The target is an antitoxin Xre-like helix-turn-helix domain-containing protein from Salinibacter sp., and the sequence here may be just one domain of it. The site is a mostly helical surface, rich in leucine and alanine, with charged residues alongside.

Target sequence: MANWDDATANVKIRQGISVALVVRLQELLGLTGAQAARLIGRSRSTYSRHRNQDKELDVPEAERAVRYARLLALAAETL

The binder is a 122-residue nanobody, starting from: QVQLVESGGGVVQAGGSLRLSCAASGSISSGAIMAWYRQAPGNVRRLVAAINSALGLINYEDSVRGRFTISRDNAENTVSLQMNSLKPEDTAIYYCNVFDLRRVLSGGGDSWGQGTQVTVSS

A model of the two together, with the target as the first chain:
């Protein structure tokens, strides 16, 4: 099962999620820099700068990334 | 953590073929991304191919596209890499990887095998 509960996701968002996770998804899914930046609601230049600095996602960025991951997991369960 | 064991590496002439296999010793979510990476001498480890079989998502590094095919057998809990038209620049240690986003977000890491050597002689 690819599901995980809301409590776990909320704890991780509040603890901080590294931009390195987004970089890893970009690599694995074959996304462009622009596509990866859209996963977290940022411009490509902002994403590139944060990647180089190993910054943590802010709360809105983390929520967006987690929402995308949940949609992928839900689609996997339905297909 | 899932333990991963690669097999199928070896020495082959340029133009030849090899099939790598990676067996997992634990439960892997259908939503996990399974991948092959490679590391040539003196270089960083780089993605070769990745698959999320539940969504039918497959990504290949440009230099192997059309020559390599990644596949996953959910019943056997394995991922394979068919490598055709091999070139000397494909020489590397090939690593199996499982990236399970749920496990990573829970504080775990992704899983890696110990690697299998592929050598392509000209």
């Amino acid at each position: 099962m690819a599901n995980w509960d809301d409590a776990t996701a909320n704890v991780k968002i509040r603890q901080g999620i590294s931009v390195a996770l987004v970089v890893r998804l970009q690599e694995l899914l074959g996304l462009t820099g622009a596509q990866a930046a859209r996963l977290i609601g940022r411009s490509r230049s902002t994403y590139s700068r944060h990647r180089n600095q190993d910054k943590e996602l802010d709360v809105p960025e983390a929520e967006r990334a987690v929402r995308y991951a949940r949609l992928l997991a839900l689609a996997a369960e339905t297909l | 953590q899932v333990q991963l064991v690669e097999s199928g590496g070896g020495v082959v002439q340029a133009g030849g073929s090899l099939r790598l296999s990676c067996a997992a010793s634990g439960s892997i979510s259908s939503g996990a991304i399974m991948a092959w990476y490679r590391q040539a001498p003196g270089n960083v480890r780089r993605l070769v191919a990745a698959i999320n079989s539940a969504l039918g998502l497959i990504n290949y590094e440009d230099s192997v596209r059309g020559r390599f095919t990644i596949s996953r057998d959910n019943a056997e809990n394995t991922v394979s890499l068919q490598m055709n038209s091999l070139k000397p620049e494909d020489t590397a240690i090939y690593y199996c990887n499982v990236f399970d986003l749920r496990r990573v977000l829970s504080g775990g890491g992704d899983s890696w095998g110990q690697g299998t050597q592929v050598t392509v002689s000209s």

Numbering runs sequentially along each chain and follows no antibody scheme. All structures and binding changes here are computed, and none has been checked by measurement. Substitutions are always in the binder, and each is made on the current lead, initially the starting sequence.

The first design is L55V in CDR2, where the leucine rests against target L72 and A75. Compared with the current lead, its predicted binding is equivalent. Valine only grazes L72, but binder L57 picks up target L29, which may compensate for the shorter reach.

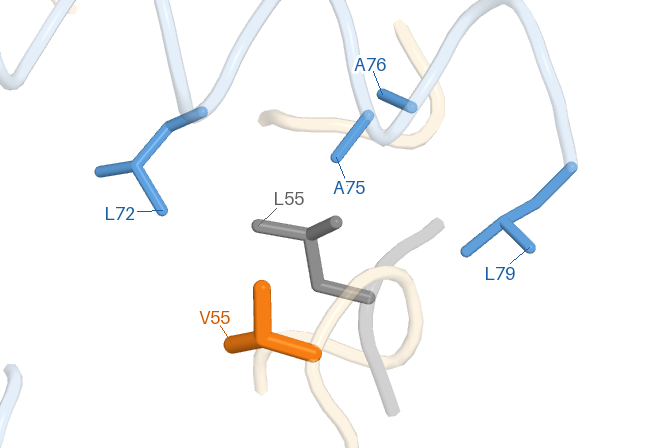
L55V near target L72, A75, A76 and L79, with the old side chain gray, the new one orange and target residues blue. Each close-up shows one of several predicted models, with close polar atoms joined by dashes; the text counts only contacts that most of the models share.

F99P replaces a CDR3 phenylalanine lying against target L21, R24, L25 and L28. The prediction is a probable impairment. No reliable pose emerges, so there are no new contacts to read. Proline presumably cannot cover that broad nonpolar patch, and it also restricts the backbone.

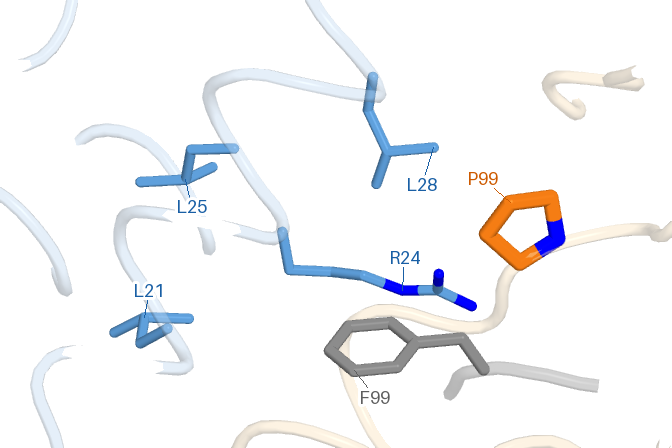
F99P with target L21, R24, L25 and L28.

In CDR1, S29M changes a serine that just brushes target M1. The substitution is predicted to be neutral for binding. Methionine does settle against M1, but a contact with a likely mobile chain end may be worth little.

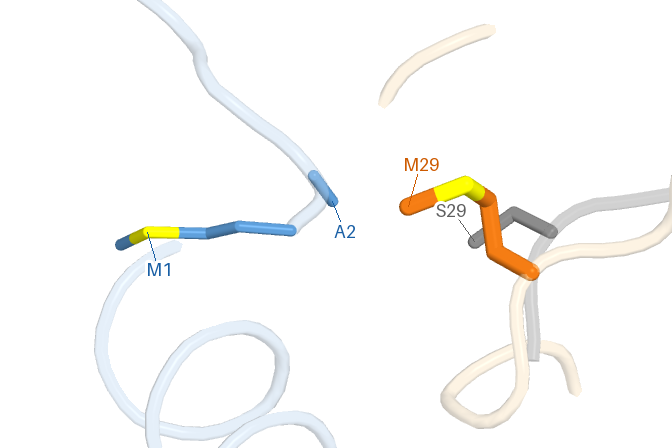
S29M beside target M1 and A2.

R102N shortens a CDR3 arginine that leans on target W4. With it, the binder is expected to hold the target as before. Asparagine makes only glancing contact with W4 and A73, suggesting that the arginine's packing contributes little at this stage.

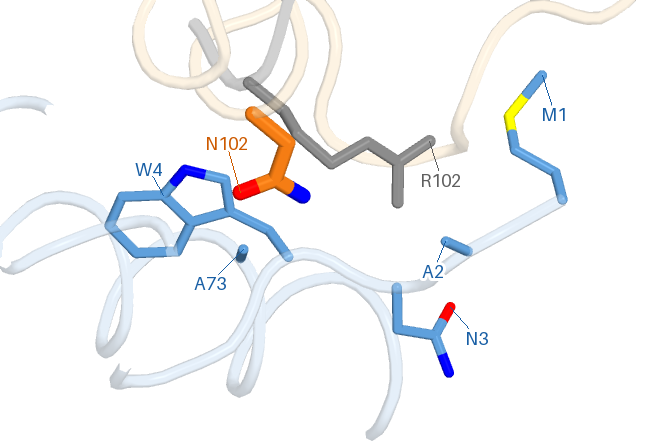
R102N near target W4 and A73.

N52L alters a CDR2 asparagine with no consistent target contact. Modelled recognition of the target is better, and this becomes the current lead. The leucine itself only skims target L72, but binder L55 now reaches target L79, and binder L101 trades target L21 for L72. A nonpolar side chain probably helps its neighbours settle around this hydrophobic stretch of helix.

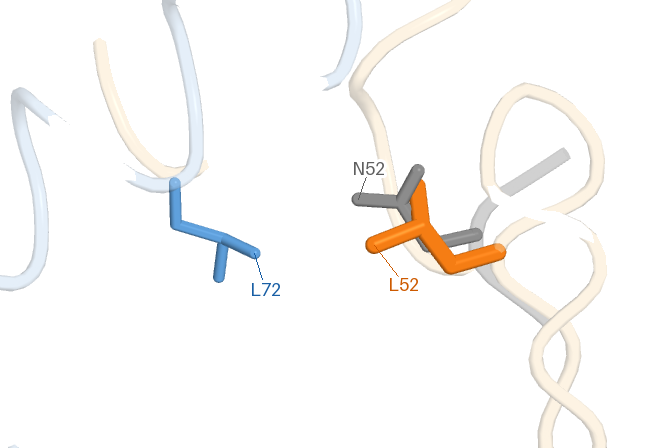
N52L next to target L72.

Nearby, A54Y enlarges an alanine that sits on target A76. According to the prediction, it binds worse than the current lead. Tyrosine hydrogen-bonds to the backbone of target L72 and contacts L72, A75, A76 and L79, while binder L55 loses A76 and L79. The ring seems to take over surface that its neighbour already covered well.

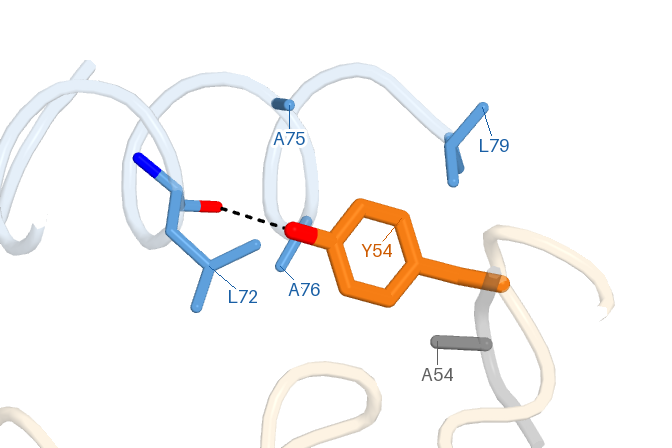
A54Y with target L72, A75, A76 and L79.

R102Y swaps out the arginine, which in the current lead forms a salt bridge with target E77. Predicted binding comes out about equal. Tyrosine lies across target W4, A69, R70 and A73, which plausibly offsets both the missing salt bridge and binder L55's loss of target A76 and L79.

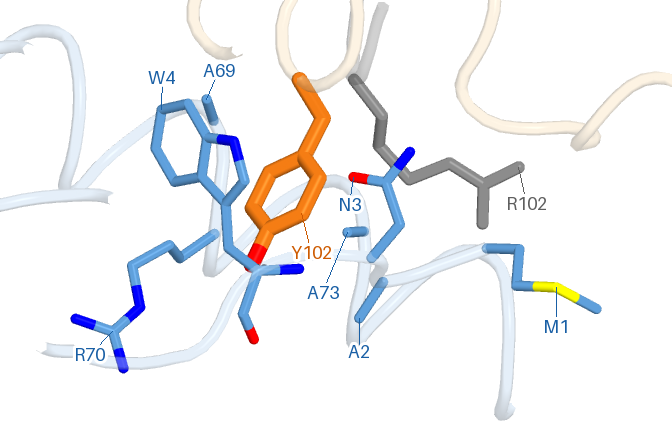
R102Y among target W4, A69, R70 and A73.

S106D puts a charge on a CDR3 position where serine scarcely meets target W4. The computed result is a large improvement, making this the current lead, with N52L retained. Aspartate packs against W4, and binder V104 gains target L21, V66 and A69. No salt bridge appears for the aspartate, so my inference is that it favors a loop shape that brings hydrophobic neighbours onto the target.

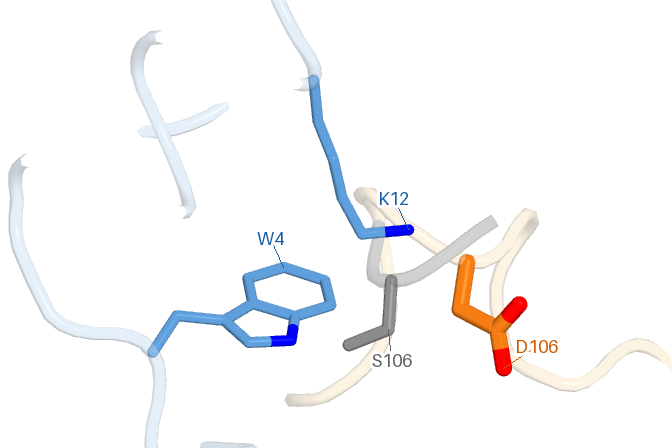
S106D near target W4 and K12.

D106W replaces that aspartate, seated on target W4, with tryptophan. It is predicted to be strongly detrimental to binding. The indole lies against target T8 and K12 instead. The backbone of binder L105 gains a hydrogen bond to K12, but binder L101, R102 and V104 lose packing on target A73, E77 and V66, respectively. The bulky ring probably pulls CDR3 out of position.

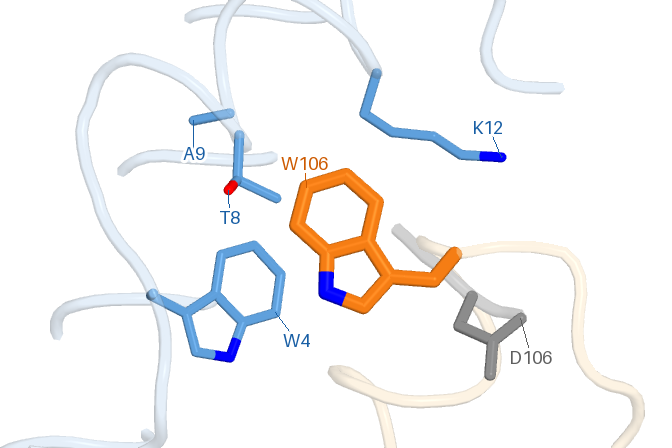
D106W with target W4, T8, A9 and K12.

L101F changes a CDR3 leucine nestled against target A69, L72 and A73. The resulting binder is expected to hold the target more loosely. Phenylalanine keeps L72 and A73 and reaches target L25 and L29, but binder F99 loses L25 and binder I33 loses L29. As with A54Y, the larger side chain appears to crowd out its own neighbours.

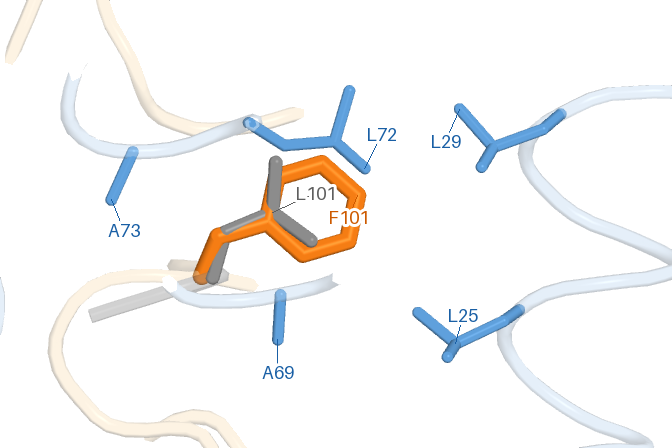
L101F among target L25, L29, A69, L72 and A73.

R102I removes an arginine that now touches target M1 and both packs and pairs with E77. Modelled recognition is far poorer. Isoleucine contacts target M1, A69 and A73, and binder L55 comes off target A75 and A76. Losing the salt bridge is unlikely to be the whole story, since tyrosine did without it in an earlier lead. Branching close to the backbone may suit this loop badly, though the contacts do not settle the matter.

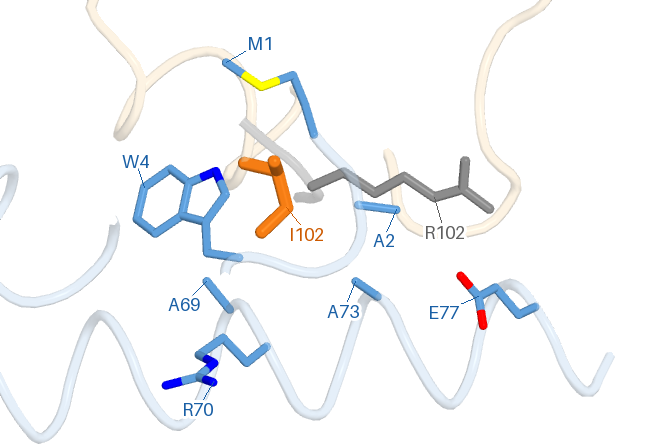
R102I near target M1, A69, A73 and E77.

I33P affects a CDR1 isoleucine resting on target L28 and L29. The prediction has it binding much worse than the current lead. Proline touches L28 and L72, and the whole pose shifts, with binder Y37 losing target L28 and binder L55 losing target A75 and A76. Isoleucine likely helps set how the nanobody sits on the leucine patch.

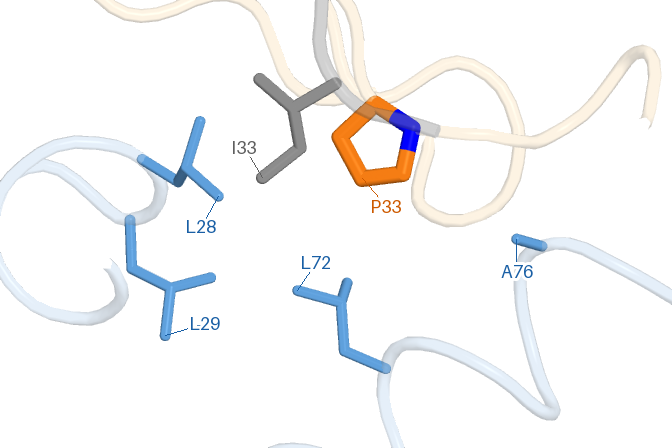
I33P with target L28, L29, L72 and A76.

A50P substitutes a CDR2 alanine that also contacts target L28. Its computed binding matches that of the current lead. Proline keeps the L28 contact, although binder Y37 lets go of target E27 and L28. A compact nonpolar residue seems sufficient here, and those Y37 contacts may be dispensable.

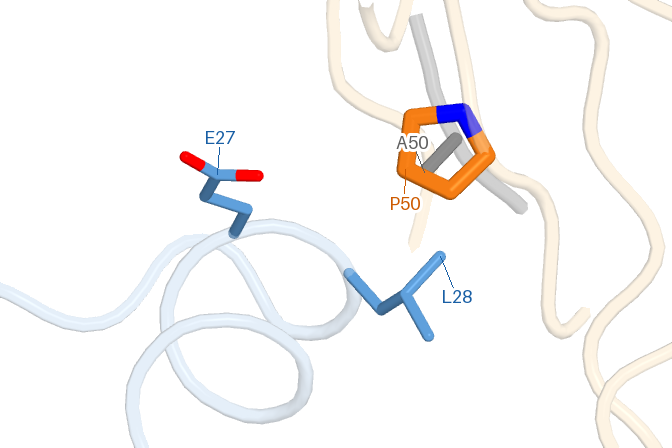
A50P beside target E27 and L28.

D106I exchanges the aspartate on target W4 for a branched hydrophobe. The predicted effect is a severe impairment. Isoleucine contacts target T8, while binder V104 loses target V66 and A69 and binder L101 loses target A73. Together with the tryptophan result, this suggests that a nonpolar residue here disturbs the loop arrangement that aspartate supports.

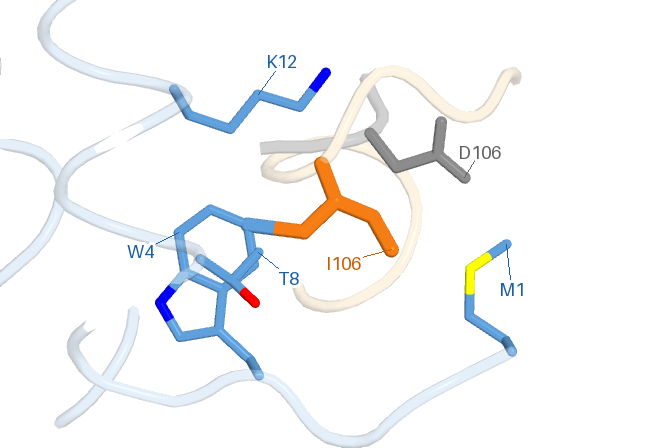
D106I near target W4, T8 and K12.

V104Y enlarges the CDR3 valine tucked against target L21, V66 and A69. It is predicted to be very harmful to binding. Tyrosine keeps only L21, and binder F99 loses target L25. The ring is probably too big for the valine's niche.

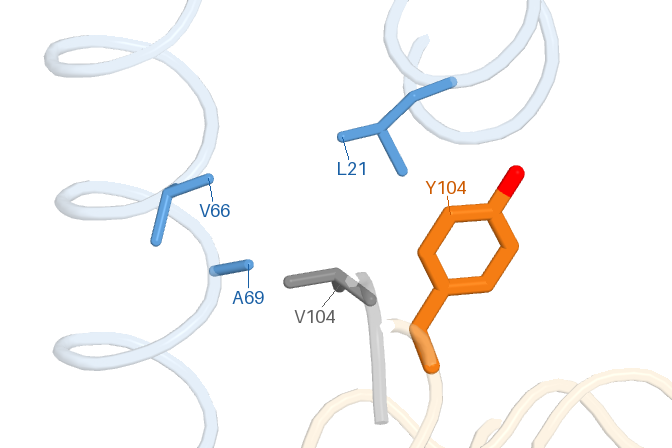
V104Y with target L21, V66 and A69.

Next door, L105S trims a leucine that contacts target W4, A9, K12 and V66. The binder is expected to hold on about as well as before. Serine retains just A9, so the leucine's other contacts apparently add little.

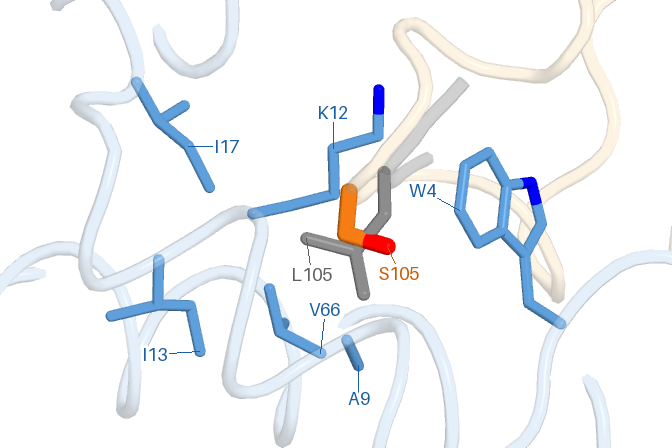
L105S near target W4, A9, K12 and V66.

L105M puts a flexible chain in place of the same leucine on target W4, A9, K12 and V66. Modelled recognition is essentially unchanged. Methionine touches the same residues, as one might expect from its similar size and character.

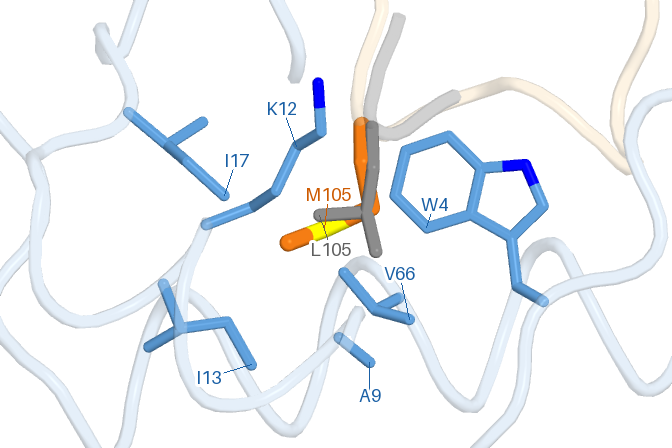
L105M near target W4, A9, K12 and V66.

L105F tries an aromatic ring for that leucine, again starting from contacts with target W4, A9, K12 and V66. According to the prediction, it binds better than the current lead, and it is kept. Phenylalanine occupies a different patch, made of target I17, L21, A65, V66 and A69, taking over L21 and V66 from binder V104. Binder S29 also gains a hydrogen bond to target E77, and framework W112 meets target R24. The ring likely fills a hydrophobic hollow that leucine, methionine and serine leave largely unused, and here displacing a neighbour seems worth the cost.

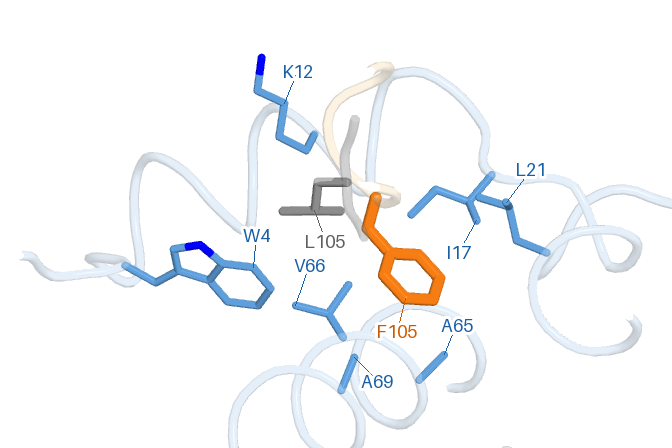
L105F among target I17, L21, A65, V66 and A69.

The best design overall carries N52L, S106D and L105F. It has a confidently modelled interface and is predicted to bind far better than the starting nanobody.

Final sequence: QVQLVESGGGVVQAGGSLRLSCAASGSISSGAIMAWYRQAPGNVRRLVAAILSALGLINYEDSVRGRFTISRDNAENTVSLQMNSLKPEDTAIYYCNVFDLRRVFDGGGDSWGQGTQVTVSS

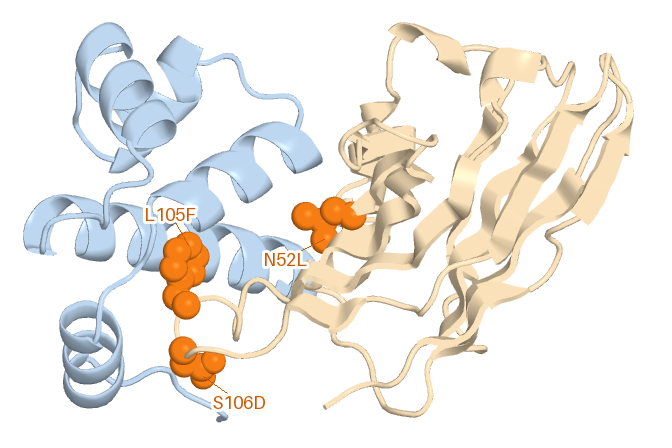
The final complex, with the target pale blue, the binder pale orange and the side chains that differ from the start as orange spheres.

For this target, the predictions favor well-fitted hydrophobic coverage. Binder F99 and I33 cover the patch around target L21, L25, L28 and L29. Binder L52, a small A54, L55 and L101 line the helix from target A69 onward, and an aromatic at binder 105 suits the hollow around target I17 and V66. At the polar edge, binder Y37, N97 and D110 engage target R24, and binder R102 pairs with target E77. The R24 partners were never varied, and R102 was replaceable by asparagine or tyrosine in earlier leads. Aspartate is preferred at binder 106, probably for loop shape, since it makes no steady target contact in the final model.

The predictions argue against proline at binder 33 or 99, aromatic bulk at 54, 101 or 104, isoleucine at 102, and large hydrophobes at 106. Extra contacts on a new side chain are a poor guide by themselves, so check what its neighbours gain or give up.